The surface at stake is a greasy patch, built mainly from P6, F8 and W72, edged by acidic residues that include D57, D59, D62, D63, E64 and E66. It belongs to a DUF7296 family protein from Clostridium perfringens, and the binder covering it is a nanobody, numbered sequentially along the chain shown. The structures, like the changes in binding described here, are a computer model's predictions; nobody has observed them.

Target: MFYSLPQFNSGGRYIVNDKIGHFIIIEAQTASEARRRAYEITKDYMSYCPCCGYRWDYDSLDDEGETFPNIWGEPINNRSARVYYLDGRIEKHGD

Starting binder: QVQLQESGGGLVQAGGSLRLSCAASGNTSGINIMGWYRQAPGKEREFVAAILGDGMKFYADSVKGRFTISRDNAKNTVYLQMNSLKPEDTAVYYCASGPKRYWGQGTQVTVSS

In the starting model, the binder's I33, L52, A50, F47, F58 and P99 all rest against target W72. D54 hydrogen-bonds to target N9 and Y14, while K100 and R101 face the acidic rim. Each round tests a mutation, or several at once, on the working design, which changes only when a variant is predicted to beat it.

**Round 1: F58Y + Y59F**

Two neighbours in CDR2 trade identities. F58 packs on target F23 and W72; Y59 hydrogen-bonds to target R79 through its own backbone. Can the F58Y + Y59F variant out-bind the working design?

Yes, it can, by a large predicted margin, and it becomes the working design. Yet the listed contacts are unchanged: Y58 still packs on F23 and W72, and F59 keeps its backbone bond to R79. The contacts therefore don't explain the gain. Perhaps a hydroxyl suits the edge of this aromatic patch at 58, but the two mutations arrive together.

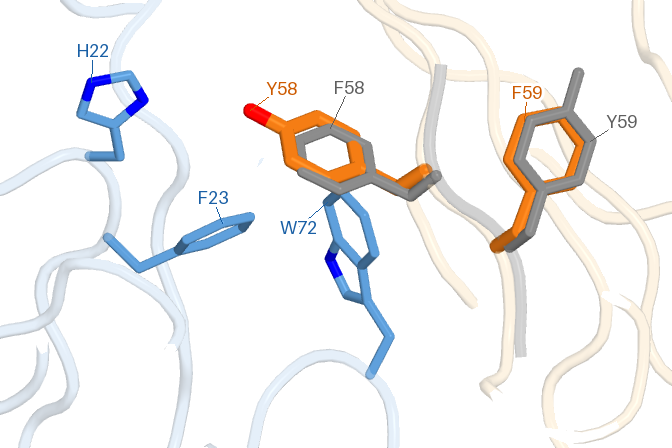
F58Y + Y59F beside target residues H22, F23 and W72, with old side chains gray, new ones orange and the target's residues blue. These views use one predicted model apiece and draw its polar contacts as dashes; the description keeps to bonds found in a majority of the models.

**Round 2: G98E**

G98, in CDR3, has no side chain and only grazes target D59, S60 and L61. Categorise G98E: affinity-enhancing, affinity-reducing, or affinity-neutral.

Affinity-reducing, and severely so in the prediction; the working design stays. The model finds no placement for E98 that it trusts. A likely reason is charge: the mutation brings a negative side chain to a surface already crowded with D59, D62 and D63.

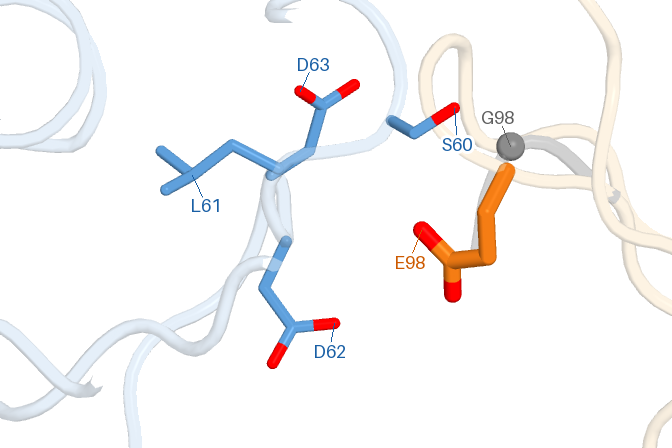
G98E, laid onto the earlier design's pose, near target residues S60, L61, D62 and D63.

**Round 3: D54H**

D54, in CDR2, packs on target F8 and N9 and hydrogen-bonds to N9, including its backbone, and to Y14. Does D54H make this binder stickier to the target?

No, far less sticky, by the model's estimate, so the working design stands. H54 still packs on F8 and N9, but it now bonds to the backbone of C52 instead, and the binder's L52 loses its contact with P6. The probable cause is that histidine doesn't replace the small acid's bonds to N9 and Y14.

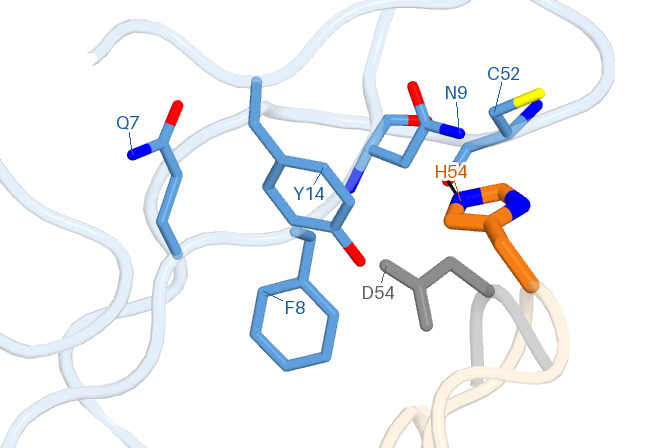
D54H near target residues Q7, F8, N9, Y14 and C52.

**Round 4: I33L**

I33, in CDR1, packs on target P6, F8 and S60. Can the I33L variant out-bind the working design?

No, it falls short: predicted binding is plainly worse, and the mutation is dropped. L33 packs on W72 but gives up P6, F8 and S60. Leucine is as greasy as isoleucine and the same size, so the difference probably lies in how the side chain branches.

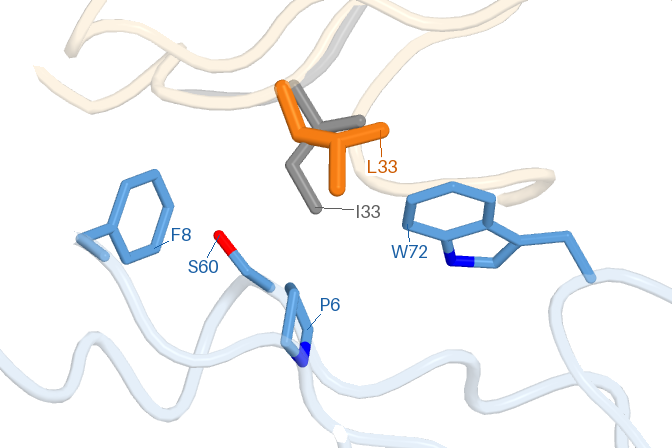
I33L near target residues P6, F8, S60 and W72.

**Round 5: N32R + G53S + P99W**

Three loops change at once. N32, in CDR1, packs on target F8 and hydrogen-bonds to D57. G53, in CDR2, just grazes F8. P99, in CDR3, packs on S60, D62 and W72. Categorise N32R + G53S + P99W: affinity-enhancing, affinity-reducing, or affinity-neutral.

Affinity-enhancing, according to the model, and the trio is carried forward. R32 packs on F8 and D57 and hydrogen-bonds to the backbone of C52 and Y54. S53 and W99 touch what their predecessors touched. Elsewhere the binder's Y37 gains a bond to the backbone of W72, while L52 loses W72 and K100 loses E66. A positive R32 beside the acidic D57 is a plausible help, but nothing here separates the three mutations.

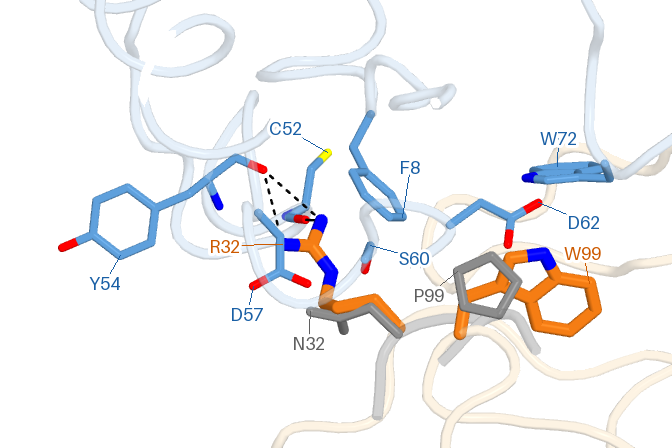
P99W and N32R near target residues F8, C52, Y54, D57, S60, D62 and W72.

**Round 6: D54F + M56L + R101S**

D54 still packs on target F8 and N9 and bonds to N9 and Y14. M56, also in CDR2, lightly touches Y14 and H22. R101, in CDR3, hydrogen-bonds to the backbone of D59. Does D54F + M56L + R101S make this binder stickier to the target?

No, much less sticky, the model predicts, and the working design is kept. None of the three new residues gets a trustworthy placement. Phenylalanine cannot make the aspartate's polar bonds, and losing R101 removes a positive charge from an acidic area; either could contribute, and the blame can't be divided.

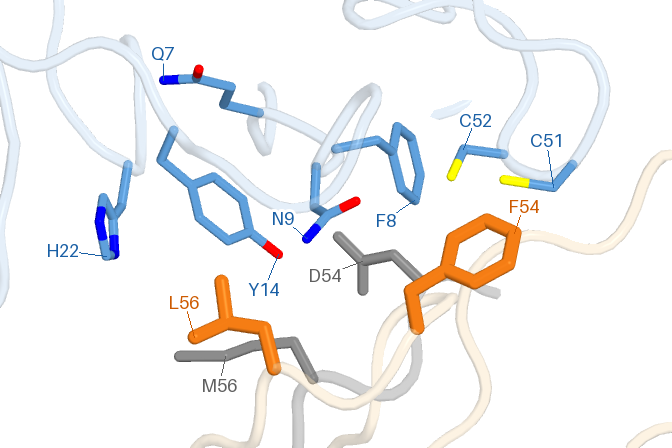
D54F and M56L near target residues Q7, F8, N9, Y14, H22, C51 and C52.

**Round 7: D54W**

Now D54, with the same contacts to F8, N9 and Y14, changes alone. Can the D54W variant out-bind the working design?

No, it falls short, and the predicted loss is large; the mutation is discarded. W54 packs on C52 and hydrogen-bonds to the backbone of C51, leaving F8, N9 and Y14. The disturbance spreads: I33 trades P6 and S60 for W72, and Y37 loses its bond to W72's backbone. Tryptophan is probably too bulky here, and it lacks the acid's charge.

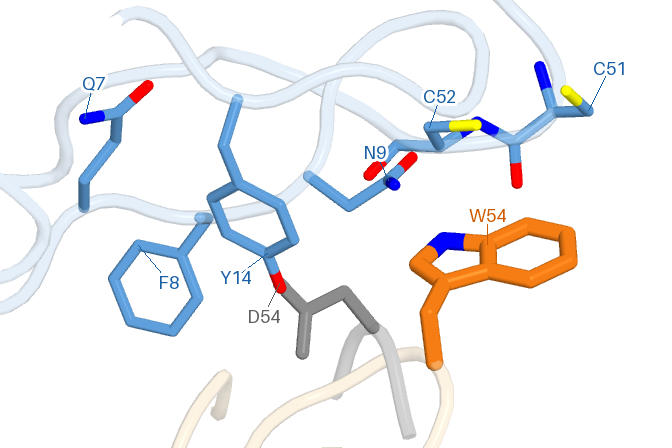
D54W near target residues Q7, F8, N9, Y14, C51 and C52.

**Round 8: I33Y**

I33 still packs on target P6, F8 and S60. Categorise I33Y: affinity-enhancing, affinity-reducing, or affinity-neutral.

Affinity-reducing, by a wide predicted margin, so I33 remains. The model cannot settle Y33 against the target. The larger, more polar side chain probably doesn't fit where isoleucine does.

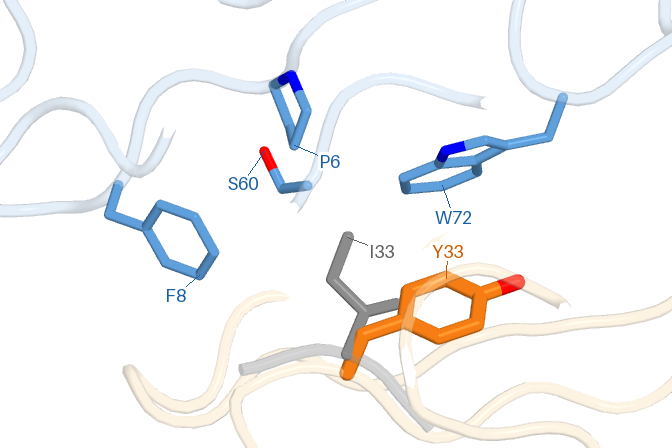
I33Y near target residues P6, F8, S60 and W72.

**Round 9: K100R**

K100, in CDR3, packs on target D62 and E64 and forms salt bridges with both. Does K100R make this binder stickier to the target?

Yes, stickier, the model predicts, and R100 joins the working design. It keeps both salt bridges, adds one to E66, and packs on E64 and W72. Nearby, L52 regains W72, W99 forms a backbone-to-backbone bond with D63, and R101 packs on D63. Arginine's broad, flat charged group probably helps it serve several acids and an aromatic ring together.

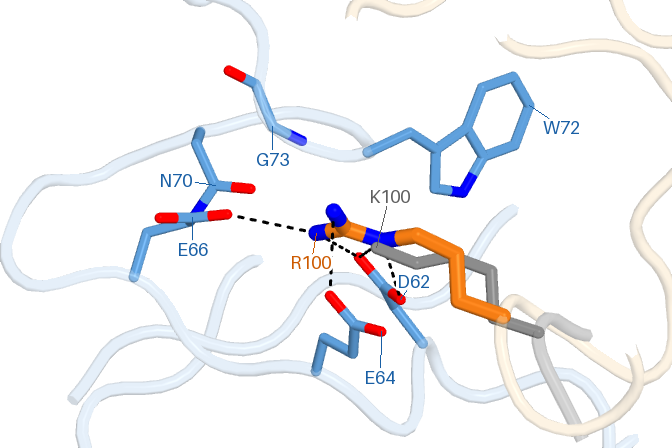
K100R near target residues D62, E64, E66, N70, W72 and G73.

**Round 10: R32N + W99F + R100A**

R32 packs on target F8 and D57 and bonds to the backbone of C52 and Y54. W99 packs on D62 and W72, with a backbone bond to D63. R100 bridges D62, E64 and E66. Can the R32N + W99F + R100A variant out-bind the working design?

No, it falls far short in the prediction, and nothing is carried forward. None of the three replacements is placed reliably. Removing two positive charges from an acidic surface is a likely factor, though the combination hides each mutation's share.

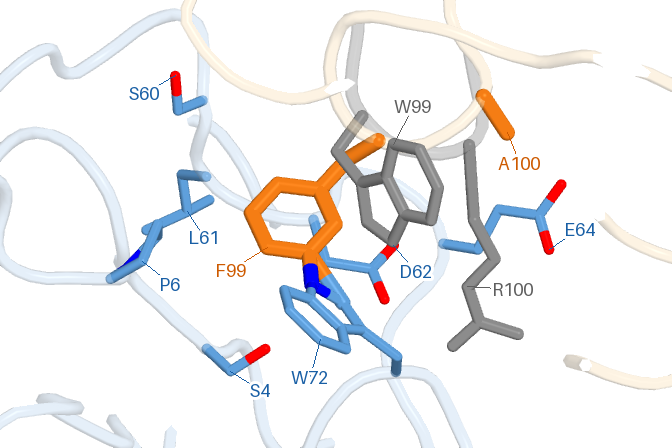
W99F and R100A near target residues S4, P6, S60, L61, D62, E64 and W72.

**Round 11: F59Y**

F59 meets the target through its backbone, bonded to R79. Categorise F59Y: affinity-enhancing, affinity-reducing, or affinity-neutral.

Affinity-neutral, as far as the model can tell, and the working design keeps F59. Y59 makes the same backbone bond, which would explain why the side chain matters little. This also hints that Y58 supplied most of the gain in Round 1.

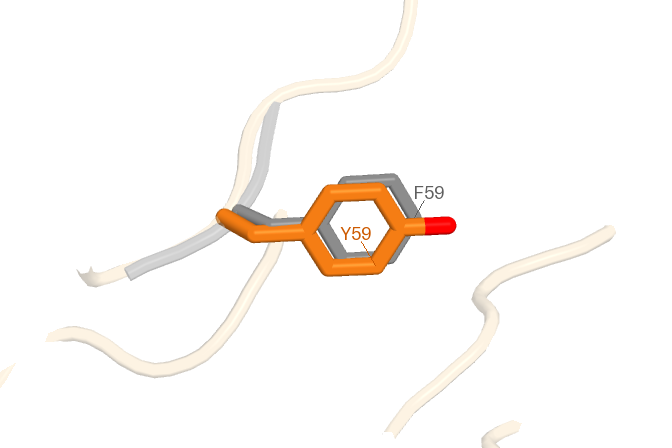
F59Y, with no target residue close enough to be drawn.

**Round 12: L52E**

L52, in CDR2, packs on target P6, F8 and W72. Does L52E make this binder stickier to the target?

No, drastically less sticky, in the model's view, and L52 stays. E52 has no dependable placement. A charged side chain is probably a poor match for such a greasy site.

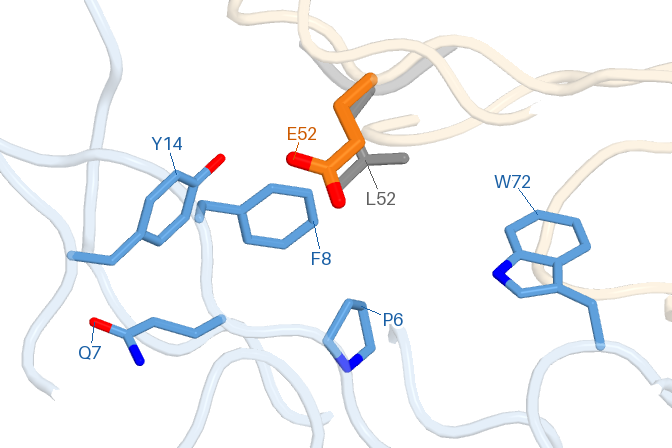
L52E near target residues P6, Q7, F8, Y14 and W72.

**Round 13: S53Y**

S53 only brushes target F8. Can the S53Y variant out-bind the working design?

No, it falls short, with a large predicted loss, and the working design is unchanged. Y53 merely grazes F8 and C52, while its neighbours suffer: R32 loses the backbone of C52, L52 loses P6, and W99 loses its backbone bond to D63. The added bulk probably crowds the loop.

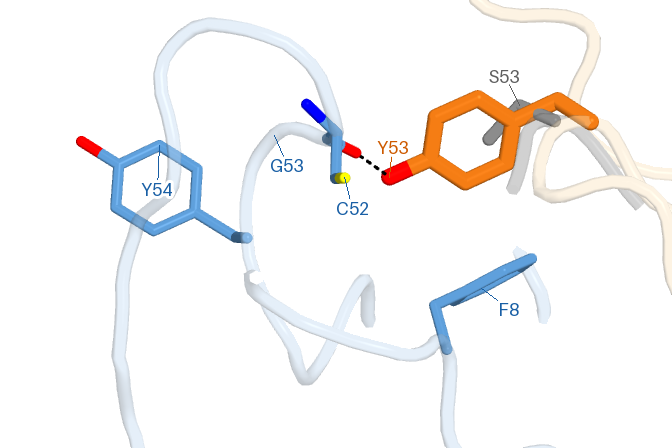
S53Y near target residues F8, C52, G53 and Y54.

**Round 14: W99P**

W99 packs on target D62 and W72 and shares a backbone bond with D63. Categorise W99P, which restores the starting residue: affinity-enhancing, affinity-reducing, or affinity-neutral.

Affinity-enhancing, the model predicts, and P99 is carried forward. It still packs on D62 and W72 but loses the bond to D63. R101 gains a salt bridge with D59 and loses its packing on D63; R100 loses its salt bridge with E64. This mixed exchange doesn't clearly explain the gain, though proline's stiffness may help hold the loop.

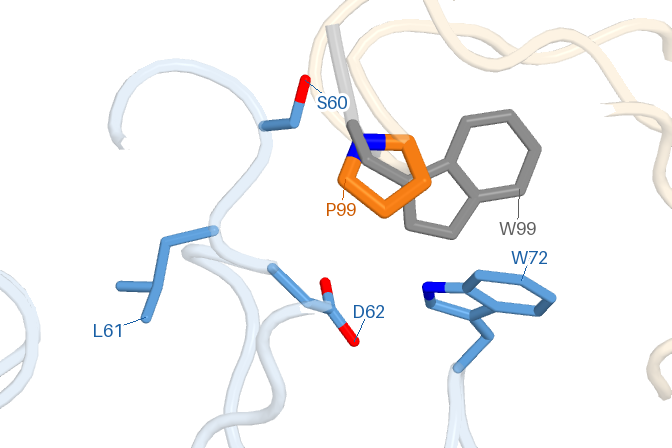
W99P near target residues S60, L61, D62 and W72.

**Round 15: R100K**

R100 packs on target D62, E64 and W72, with salt bridges to D62 and E66. Does R100K make this binder stickier to the target?

No, about equally sticky by prediction, so R100 stays. K100 keeps the packing and bridges D62 and E64. The binder's D61 gains a bond to N77 and P99 gains S60, while Y37 loses W72's backbone and R101 loses D59. Either positive side chain seems able to serve these acids; arginine's earlier advantage came when W99 was its neighbour.

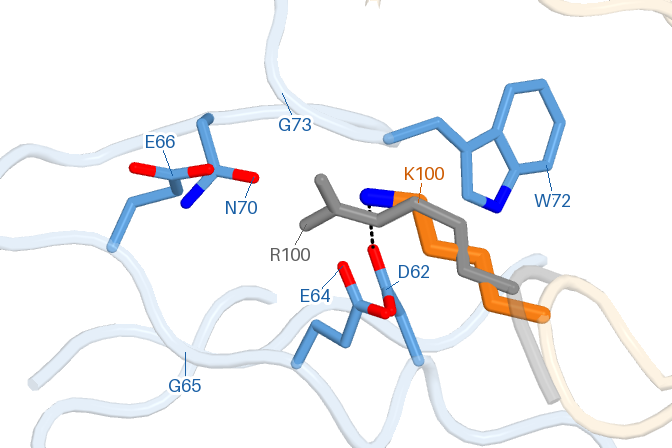
R100K near target residues D62, E64, G65, E66, N70, W72 and G73.

**Round 16: L52F + D54R + R100L**

L52 packs on target P6, F8 and W72; D54 packs on F8 and N9 and bonds to N9's backbone and Y14; R100 bridges D62 and E66. Can the L52F + D54R + R100L variant out-bind the working design?

No, it falls well short in the prediction, and the working design survives. The whole pose shifts. F52 loses W72, R54 moves to F8, G53 and Y54, and L100 scarcely meets D63. R32 turns to salt bridges with D57 and D59. Swapping the charges at 54 and 100 for unsuitable ones probably hurts, but the three effects can't be separated.

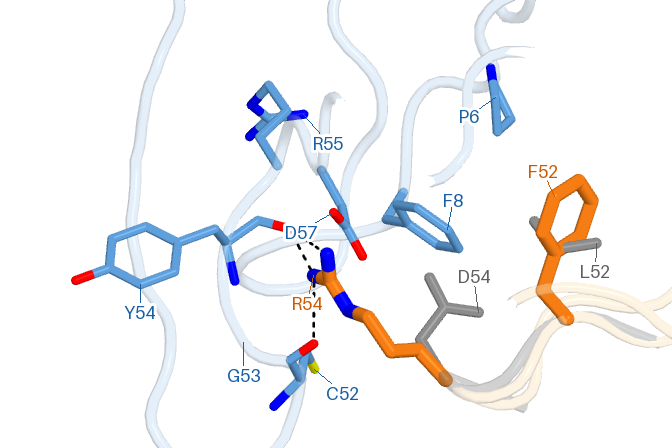
D54R and L52F in the new pose, with the old binder laid onto it, near target residues P6, F8, C52, G53, Y54, R55 and D57.

The best design overall is the one reached in Round 14, predicted to bind far better than the start.

Final binder: QVQLQESGGGLVQAGGSLRLSCAASGNTSGIRIMGWYRQAPGKEREFVAAILSDGMKYFADSVKGRFTISRDNAKNTVYLQMNSLKPEDTAVYYCASGPRRYWGQGTQVTVSS

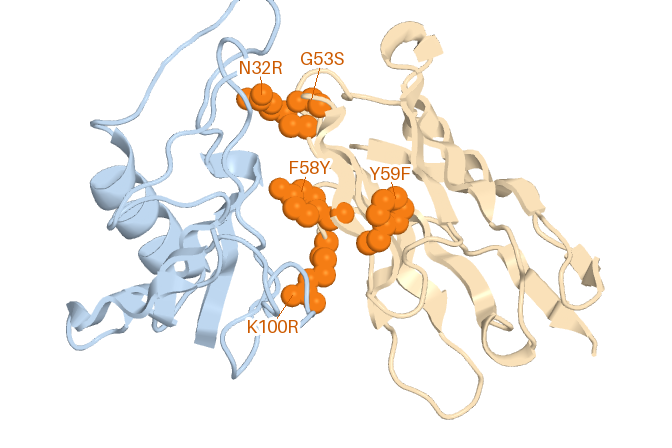
The whole final complex, with the target pale blue, the binder pale orange and the side chains that differ from the start shown as orange spheres.

What does this target want from a binder? The predictions favor a compact greasy core against P6, F8 and W72. Position 33 wants isoleucine: leucine does worse and tyrosine much worse. Position 52 wants leucine: glutamate alone is heavily penalised, while phenylalanine was tried only in company. At 58, tyrosine looks better than phenylalanine, although the contacts don't say why. Position 59 accepts either, since its backbone does the work.

Position 54 wants aspartate, for its bonds to N9 and Y14. Histidine and tryptophan each fail alone, and phenylalanine and arginine fail in combinations. Around the acidic rim, the predictions favor positive side chains: arginine or lysine at 100 and, less certainly, arginine at 32, which was only ever tested alongside other changes. Arginine at 101 fits the same pattern, but its removal was never tested alone.

Position 99 favors proline over tryptophan in the final setting. Things to avoid are a negative charge at 98, bulk at 53, and charge in the greasy core.